# Redesigning an antibody Fv against the chromophore lyase CpcT/CpeT

An arginine on a strand of the target, chromophore lyase CpcT/CpeT, met both chains of the starting antibody Fv, pairing with a heavy-chain glutamate and lying against a light-chain tyrosine. Around it, the site mixed charged and hydrophobic side chains. All structures and binding effects described here were computed, not measured.

Target sequence: MSASLSQLVHQLSARFNNQQQAFDNPPLYAHIVVNCRPLVHLLPGSLLIEQSYAMDPLKPYRIRVLRAQTRDEKLIIFSYSLSDEQKYWGSVYEPERMLKIEEKDLQAIEGCNYIVRKKNSNFIGEVEPGCRCLVDRKGVTTYIVSKFELTNKGEMRTLDRGHNPVTHEQLWGSLGGVFEFNRTTDFSKEIPYDWIEEWKK

Starting Fv: VH: QVQLVQSGSELKKPGASVKVSCKASGYTFTSYDMNWVRQAPGQGLEWMGWINPRTGDTTYAQGFTGRFVFSLDTSVSTAYLQISSLKAEDTAVYYCAREWFTGYEDFDYWGQGTLVTVSS VL: DIQLTQSPSFLSASVGDRVTITCRASQGIDYYLAWYQQKPGKAPKLLIYYASTLQSGVPSRFSGSGSGTEFTLTISSLQPEDFATYYCQQYNNWPTFGGGTKVEIK

Structure prediction before any mutation:
Amino acid sequence: MSASLSQLVHQLSARFNNQQQAFDNPPLYAHIVVNCRPLVHLLPGSLLIEQSYAMDPLKPYRIRVLRAQTRDEKLIIFSYSLSDEQKYWGSVYEPERMLKIEEKDLQAIEGCNYIVRKKNSNFIGEVEPGCRCLVDRKGVTTYIVSKFELTNKGEMRTLDRGHNPVTHEQLWGSLGGVFEFNRTTDFSKEIPYDWIEEWKK
Amino acid sequence: QVQLVQSGSELKKPGASVKVSCKASGYTFTSYDMNWVRQAPGQGLEWMGWINPRTGDTTYAQGFTGRFVFSLDTSVSTAYLQISSLKAEDTAVYYCAREWFTGYEDFDYWGQGTLVTVSS
Amino acid sequence: DIQLTQSPSFLSASVGDRVTITCRASQGIDYYLAWYQQKPGKAPKLLIYYASTLQSGVPSRFSGSGSGTEFTLTISSLQPEDFATYYCQQYNNWPTFGGGTKVEIK
């Protein structure tokens, strides 16, 4: 279990880009950059994630803190919001700004954690069941269906959709399929050795 | 629009071979594993295995590790199931089914099925 | 292999009835269970995955619940078009299907 947790955090710690998919399929897929980078001063497994359109990398449409842990012999990625998101936009490009994020700035987002399993050296993650991960978008409350795959070759594939909690109608998200990202920058060397030692205990 | 269109029904004699095709459209063929599922007349569903169209790697369920061969032609987004040395008990509807990325998932889109009848 | 046992194998119900179908796994499969509807002469159609998540385009009268080894599919108000056979399928490991539950409308 501790080796799988370490591998999960290593594989998450990267910049991902779907440029090939976006260029091959306009206008079906937006060109997205996902940065996921260790918050080395916080609790083990903490990552800053910023998701942005490639043309506007300093204005992410989503910024979160993730924390990968083992709970009850299962891999779980806990999701946290930041109490002033815009203050931290673009921090994933500036390590000194990342260091200013403190534990007190994190607020757990109930129902939005990912349950992760390892399959054939790949990780498959899915938001907790029960349709409890609620997000307001353009004045409408939706629940999120969210699933990802991380391969041992640095690929990431994602599906994110929002649904009406009563009718279950899809209100936003991809209609054509999953987003397909390639690893473009490796941040795994920034993972503190302390975290690896802590996971061995 | 995701579609899986299979070849037409087949009537064969014992000992012959058959090759069922499954042509995919509306999505990137190499991004999703292709599965085969068998349903004998009046029976339930039985998973036969999958093929990864990116790598060509195959997995066959127990009981399907001999006369059943999965293949594909990525240039025409088509998967194939070949059954050799046909037996009467091979009479069934054979479905192709798509799953998310790697094996051991639910199947979100299915072909219409191909009836293979083996009789003397 | 993980065996799935569905019950009942067959049921007959009236339009408007609440119908519950169960699926029991031979070992724990967490939430990795899907439900399919199959009408005569047609391919199976995915209804529910991840135990309780409704597939896009499926009417909200269908719902799923359960975890571990015990799962249920519920149709809250049976409609004439719900005449079909229902299958559960686990995907915690090598996919296996339940034996099916045939639902007839009276």
């Amino acid at each position: 279990m501790s080796a799988s947790l370490s591998q999960l955090v290593h594989q998450l710690s990267a910049r991902f880009n779907n440029q090939q998919q976006a260029f091959d399929n306009p206008p079906l897929y937006a060109h997205i950059v996902v940065n996921c980078r260790p918050l080395v001063h916080l609790l083990p497994g903490s990552l800053l994630i910023e998701q942005s359109y490639a043309m506007d990398p300093l204005k992410p449409y989503r910024i979160r803190v993730l924390r990968a842990q083992t709970r009850d012999e299962k891999l779980i990625i806990f999701s946290y919001s930041l109490s002033d998101e815009q203050k931290y936009w673009g921090s994933v490009y500036e390590p000194e700004r990342m260091l200013k994020i403190e534990e007190k700035d994190l607020q757990a987002i109930e129902g939005c954690n990912y349950i992760v399993r390892k399959k054939n050296s790949n990780f498959i993650g899915e938001v907790e069941p029960g349709c409890r991960c609620l997000v307001d978008r353009k004045g409408v409350t939706t629940y999120i269906v969210s699933k990802f795959e991380l391969t041992n070759k640095g690929e990431m594939r994602t599906l994110d959709r929002g649904h009406n909690p009563v009718t279950h109608e899809q209100l936003w998200g991809s209609l054509g399929g999953v987003f397909e990202f390639n690893r473009t920058t490796d941040f795994s060397k920034e993972i503190p050795y302390d975290w690896i030692e802590e996971w061995k205990k | 629009q995701v579609q899986l269109v299979q070849s037409g029904s087949e009537l064969k004699k014992p000992g012959a071979s058959v090759k069922v095709s499954c042509k995919a459209s509306g999505y990137t063929f190499t991004s999703y594993d292709m599965n085969w599922v068998r349903q004998a007349p009046g029976q339930g569903l039985e998973w036969m295995g999958w093929i990864n169209p990116r790598t060509g790697d195959t997995t066959y369920a127990q009981g399907f590790t001999g006369r059943f061969v999965f293949s594909l032609d990525t240039s025409v987004s088509t998967a194939y199931l070949q059954i050799s040395s046909l037996k009467a008990e091979d009479t069934a509807v054979y479905y192709c089914a798509r799953e998310w990325f790697t094996g051991y998932e639910d199947f979100d889109y299915w072909g219409q099925g191909t009836l293979v009848t083996v009789s003397s | 292999d993980i065996q799935l046992t569905q019950s009942p194998s067959f049921l007959s119900a009236s339009v408007g009835d609440r119908v519950t179908i169960t699926c029991r796994a031979s070992q724990g499969i967490d939430y990795y269970l899907a439900w399919y509807q199959q009408k005569p002469g047609k391919a199976p159609k995915l209804l529910i995955y991840y135990a309780s998540t409704l597939q896009s385009g499926v009417p909200s009268r269908f719902s799923g619940s359960g975890s571990g080894t015990e799962f249920t599919l519920t149709i809250s108000s049976l409609q004439p078009e719900d005449f079909a056979t229902y299958y559960c399928q686990q995907y915690n490991n090598w996919p296996t299907f339940g034996g099916g539950t045939k639902v007839e409308i009276k």

Numbering runs sequentially along each chain and follows no antibody scheme.

## 1. Heavy-chain F101D

Heavy-chain F101, in CDR-H3, rested against target E149, R157 and V178. For F101D, the predicted binding verdict was strongly unfavorable. The Fv could not be placed reliably, perhaps because the change removed a large contact surface and put an acid near target E149. The starting Fv remained the working design.

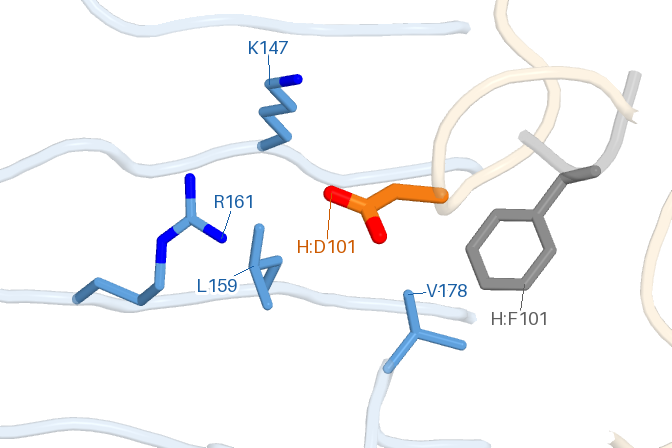
Heavy-chain F101D, with the old binder overlaid on the new pose, the old side chain gray, the new one orange, and target K147, L159, R161 and V178 blue. Dashes in these pictures mark polar contacts in a single prediction; the text counts only contacts that most of the models share.

## 2. Heavy-chain T102S + light-chain T53I

Heavy-chain T102 (CDR-H3) grazed target N122, I124 and E149, while light-chain T53 (CDR-L2) grazed target V145. With these changes, predicted affinity fell sharply. The serine made only faint contacts, the isoleucine settled against target V145, and light-chain Y31 lost target I115. These small shifts did not explain so large a drop.

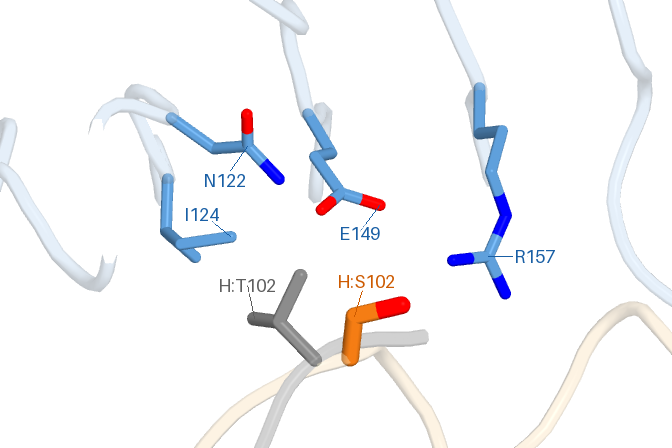
Heavy-chain T102S with target N122, I124, E149 and R157.

## 3. Heavy-chain S31T + T102S

Heavy-chain S31 (CDR-H1) hydrogen-bonded to target E180 and, through its backbone, to target R157, whereas heavy-chain T102 made only glancing contacts. The pair left predicted affinity about as it was and was not kept. The new threonine preserved both bonds and reached target V178, and the new serine hydrogen-bonded to target E149, without net benefit.

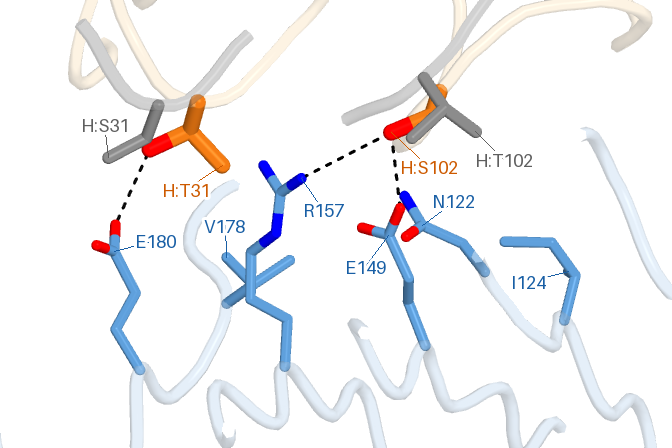
Heavy-chain S31T + T102S with target E149, R157, V178 and E180.

## 4. Heavy-chain W100D + F101W + T102S

In CDR-H3, W100 lay against target K147 and L159, and its neighbor F101 against target E149, R157 and V178; heavy-chain T102 was peripheral. Together the changes were predicted to impair binding severely. No dependable pose emerged. Losing the aromatic cover over target L159 was a plausible cause, though not an isolated one.

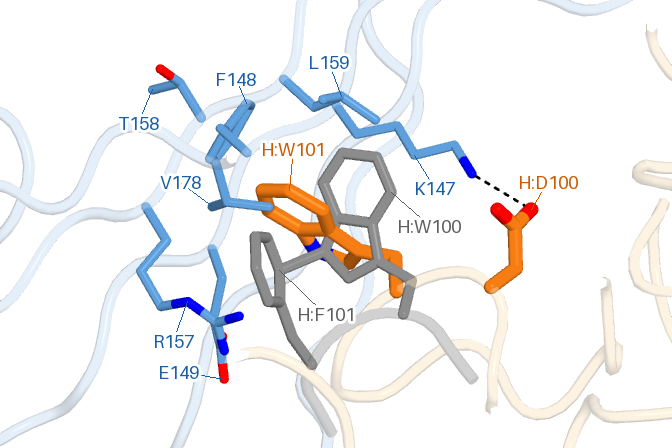
Heavy-chain W100D + F101W, old binder overlaid on the new pose, with target K147, E149, R157 and L159.

## 5. Heavy-chain T102S

Here heavy-chain T102, which skimmed target N122, I124 and E149, was changed alone. The computed verdict was slightly favorable, and this became the working design. Serine hydrogen-bonded to target E149, perhaps because its hydroxyl could turn more freely without the methyl group. By comparison, light-chain T53I now looked responsible for the loss in design 2.

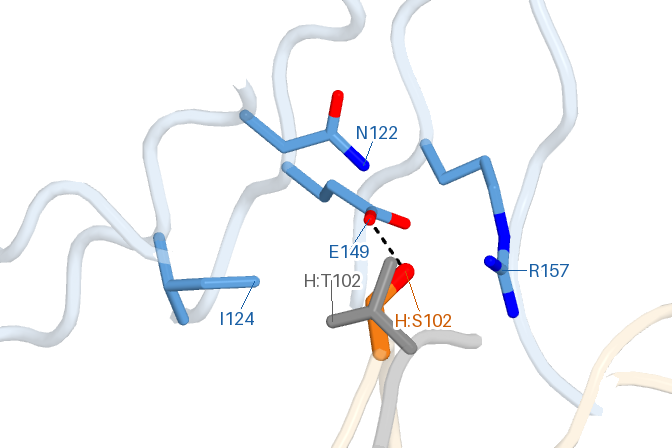
Heavy-chain T102S beside target N122, I124, E149 and R157.

## 6. Light-chain Y50W

Light-chain Y50 (CDR-L2) lay along target E126, E128 and P129 and hydrogen-bonded to the backbone of target V127. With Y50W, modelled affinity slipped slightly. Tryptophan kept the hydrogen bond but traded target E128 for I115, and heavy-chain W100 lost its packing against target K147. The larger ring may have nudged the interface.

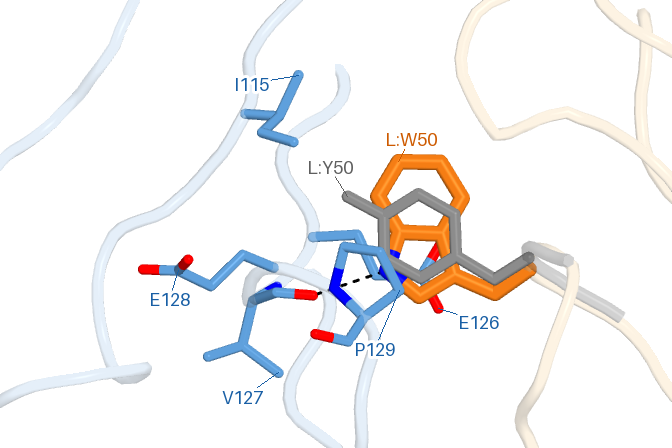
Light-chain Y50W with target I115, E126, V127, E128 and P129.

## 7. Heavy-chain R54K + W100D + S102K

Heavy-chain R54 (CDR-H2) sat near the similarly charged target R157. In CDR-H3, W100 covered target K147 and L159, and the serine bonded to target E149. The combination weakened predicted affinity. The aspartate formed a salt bridge with target K147 but left L159, both new lysines sat near target R157, and heavy-chain E105 lost its bridge to target R117. Lost packing and crowded positive charge may both have contributed.

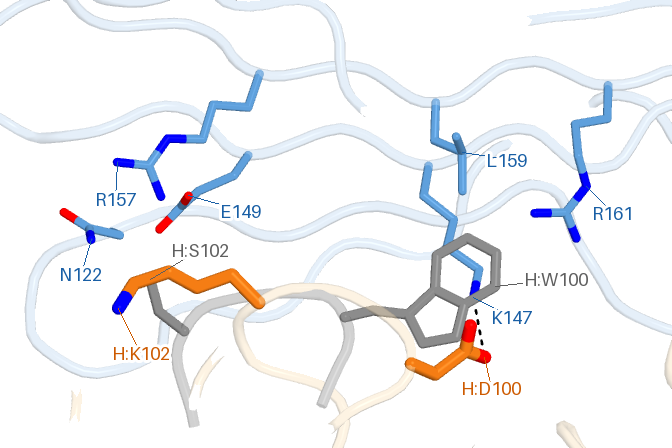
Heavy-chain W100D + S102K with target K147, E149, R157 and L159.

## 8. Heavy-chain E99G + W100F + F101W

Heavy-chain E99 (CDR-H3) had no stable target contact. Heavy-chain W100 touched target K147 and L159, while heavy-chain F101 spanned target K147, F148, E149, R157 and V178. These changes were predicted to improve binding greatly, and all entered the working design.

The rings took up new positions. Heavy-chain F100 now covered target K147, R157, L159 and V178, with a backbone hydrogen bond to R157. Heavy-chain W101 moved onto target I124, G125 and E126 while still touching K147. Flat rings suit the long aliphatic stems of lysine and arginine, and glycine may have let the loop rearrange, but no change could be credited alone.

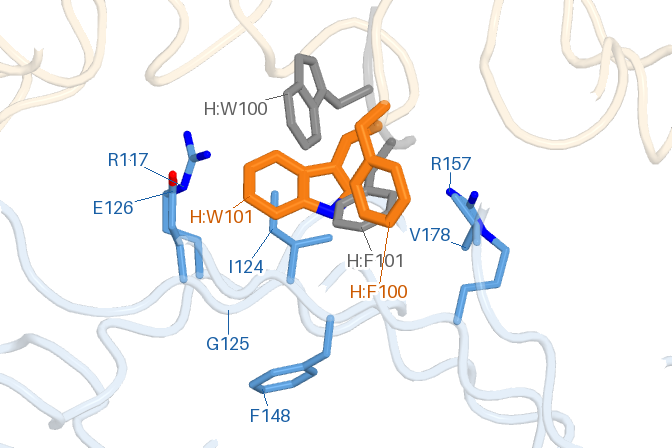
Heavy-chain W100F + F101W with target I124, G125, E126, R157 and V178.

## 9. Heavy-chain G99E + D106A

In CDR-H3, G99 made no lasting target contact, and D106 only brushed target K147. The predicted verdict on this pair was strongly unfavorable. Neither new residue engaged the target, yet the pose shifted: heavy-chain W101 moved onto target F148, R157 and T158, and heavy-chain F100 lost its packing against that arginine. One or both positions probably acted through loop shape.

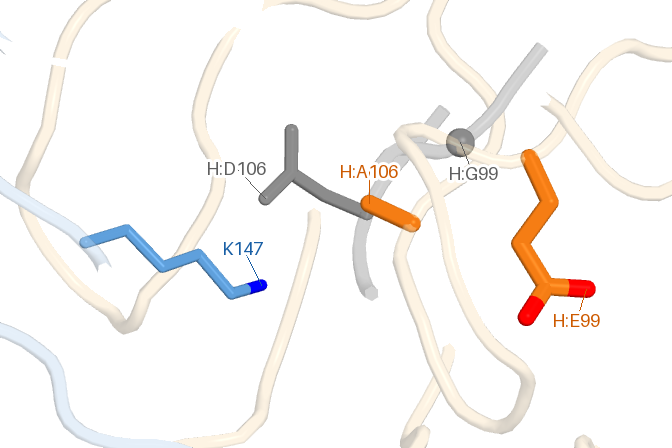
Heavy-chain G99E + D106A with target K147.

## 10. Heavy-chain P53T + D57N + T58P

None of these CDR-H2 residues touched the target consistently. Once they were changed, predicted affinity fell. Their replacements made no steady contact either, but heavy-chain R54 lost its packing against target R157, and heavy-chain Y104 lost contacts with target R117 and I124. Because proline restricts the backbone, removing one and adding another may have reshaped the loop.

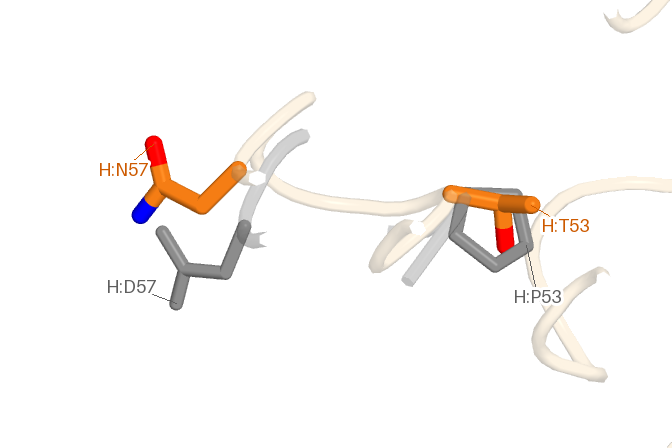
Heavy-chain P53T + D57N, with no target residue near enough to draw.

## 11. Heavy-chain S31V + W101E + light-chain Y31M

Heavy-chain S31 contacted target R157 and V178, heavy-chain W101 covered target I124, G125, E126 and K147, and light-chain Y31 (CDR-L1) leaned on target P129. This set severely weakened expected affinity. No trustworthy pose was found. As in design 1, an acid at heavy-chain 101 may have been repelled by target glutamates, though the other changes could also have hurt.

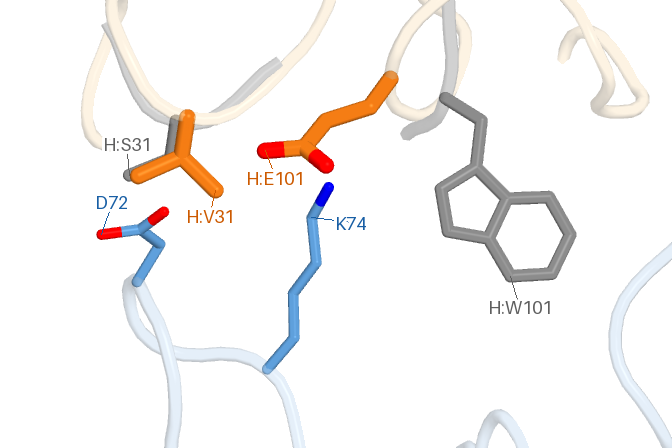
Heavy-chain S31V + W101E, old binder overlaid on the new pose, with target D72 and K74.

## 12. Heavy-chain W101Y + S102G + D106E + light-chain W94H

Heavy-chain W101 lay over target I124 to E126 and K147, a lysine that heavy-chain D106 just reached. Heavy-chain S102 and light-chain W94 (CDR-L3) had no stable target partner. The changes were predicted to improve binding, and all joined the working design.

The tyrosine hydrogen-bonded to target N122 and the K119 backbone while resting against target N122, I124 and E149. The longer acid, heavy-chain E106, formed a salt bridge with target K147 despite nearby target E126, and heavy-chain E105 regained the bridge to target R117 lost in design 8. These polar contacts plausibly contributed, although the changes were not separated.

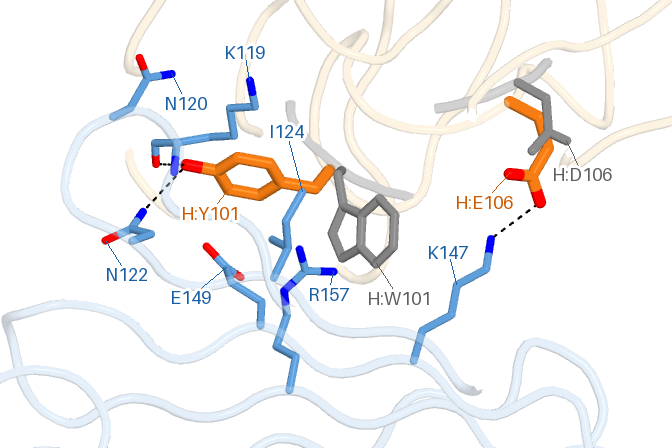
Heavy-chain W101Y + D106E with target K119, N122, I124, K147 and E149.

## 13. Heavy-chain Y101K

Heavy-chain Y101 bonded to target K119 and N122 and touched target I124 and E149. For Y101K, the computed verdict was neutral, so tyrosine stayed. Lysine gave up those hydrogen bonds but still lay against target I124 and E149, and its salt bridge to E149 may have compensated.

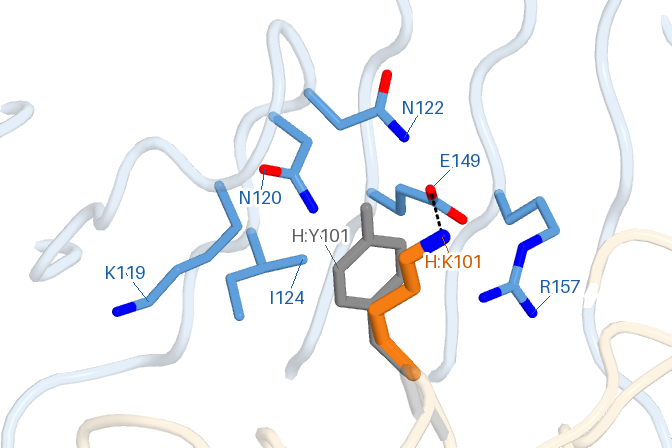
Heavy-chain Y101K with target K119, N122, I124 and E149.

## 14. Heavy-chain F100W + E105Y + light-chain T53R

Heavy-chain F100 occupied the patch around target L159, heavy-chain E105 bridged target R117 and K147, and light-chain T53 touched target C131. With these changes, predicted affinity probably fell. Tryptophan retained the patch, and arginine paired with target E126. However, the tyrosine, now against target I124 and K147, could form no salt bridges, and heavy-chain E106 lost its own. The lost charge pairing may have outweighed the gains.

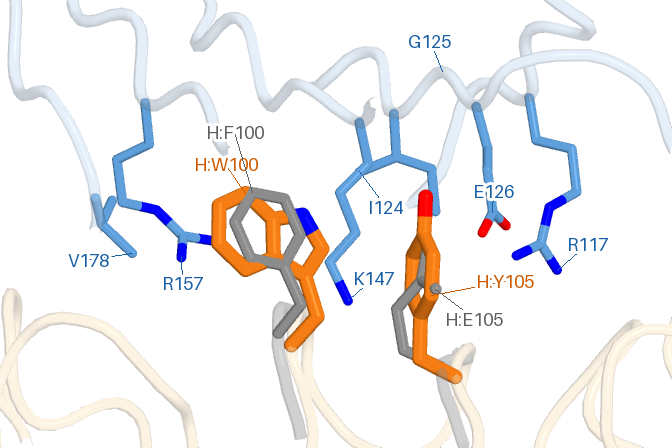
Heavy-chain F100W + E105Y with target R117, I124, K147, R157 and V178.

## 15. Heavy-chain T30N + light-chain Y50T

Heavy-chain T30 (CDR-H1) grazed target E180, and light-chain Y50 ran along target E126 to P129. The pair left modelled affinity essentially unchanged and was not carried forward. Asparagine made no lasting contact, and threonine only skimmed target E126 and P129. New contacts from heavy-chain V2, Y27 and T28 to target L175 and G176 may have offset the losses.

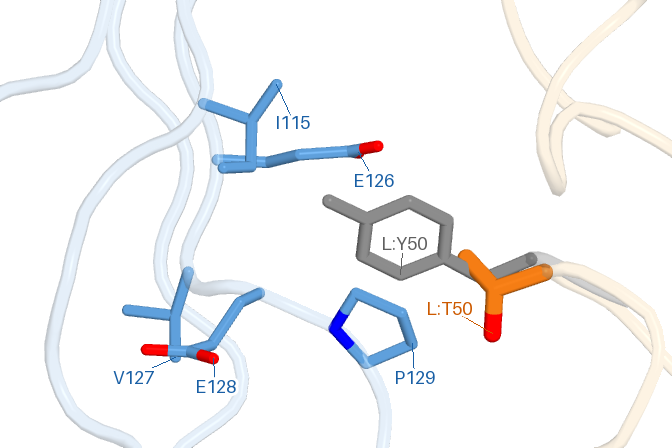
Light-chain Y50T with target I115, E126, V127, E128 and P129.

## What the predictions favored

Design 12 was the best overall, with far better predicted binding than the start. It carried heavy-chain E99G + W100F + F101Y + T102G + D106E and light-chain W94H.

Final Fv: VH: QVQLVQSGSELKKPGASVKVSCKASGYTFTSYDMNWVRQAPGQGLEWMGWINPRTGDTTYAQGFTGRFVFSLDTSVSTAYLQISSLKAEDTAVYYCARGFYGGYEEFDYWGQGTLVTVSS VL: DIQLTQSPSFLSASVGDRVTITCRASQGIDYYLAWYQQKPGKAPKLLIYYASTLQSGVPSRFSGSGSGTEFTLTISSLQPEDFATYYCQQYNNHPTFGGGTKVEIK

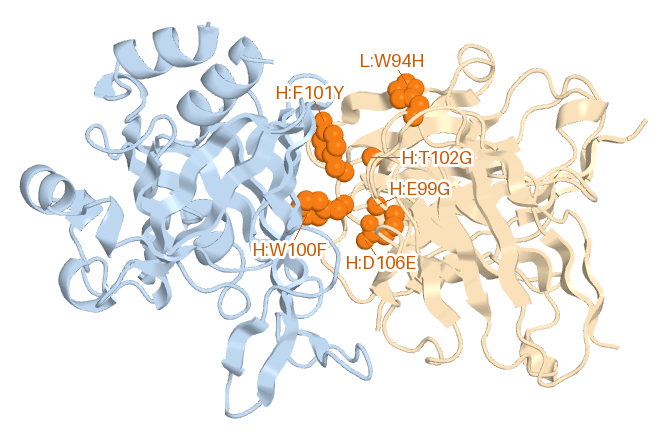
The final complex, with the target pale blue, the binder pale orange, and side chains that differ from the start as orange spheres.

The predictions favored an interface built around CDR-H3. Heavy-chain 100 suited an aromatic ring over target K147, R157, L159 and V178. Heavy-chain 101 suited a ring or a lysine reaching target I124 and E149. Glutamates at heavy-chain 105 and 106 complemented target R117 and K147, and glycines at heavy-chain 99 and 102 accompanied the larger gains, though always alongside other changes. Support came from heavy-chain S31 bonding to target R157 and E180, light-chain D30 pairing with target K74, and light-chain tyrosines against target R117 and P129.

The predictions argued against acids at heavy-chain 100 or 101 and isoleucine at light-chain 53. More tentatively, they disfavored removing the acids at heavy-chain 105 or 106, restoring glutamate at heavy-chain 99, and relocating the CDR-H2 proline.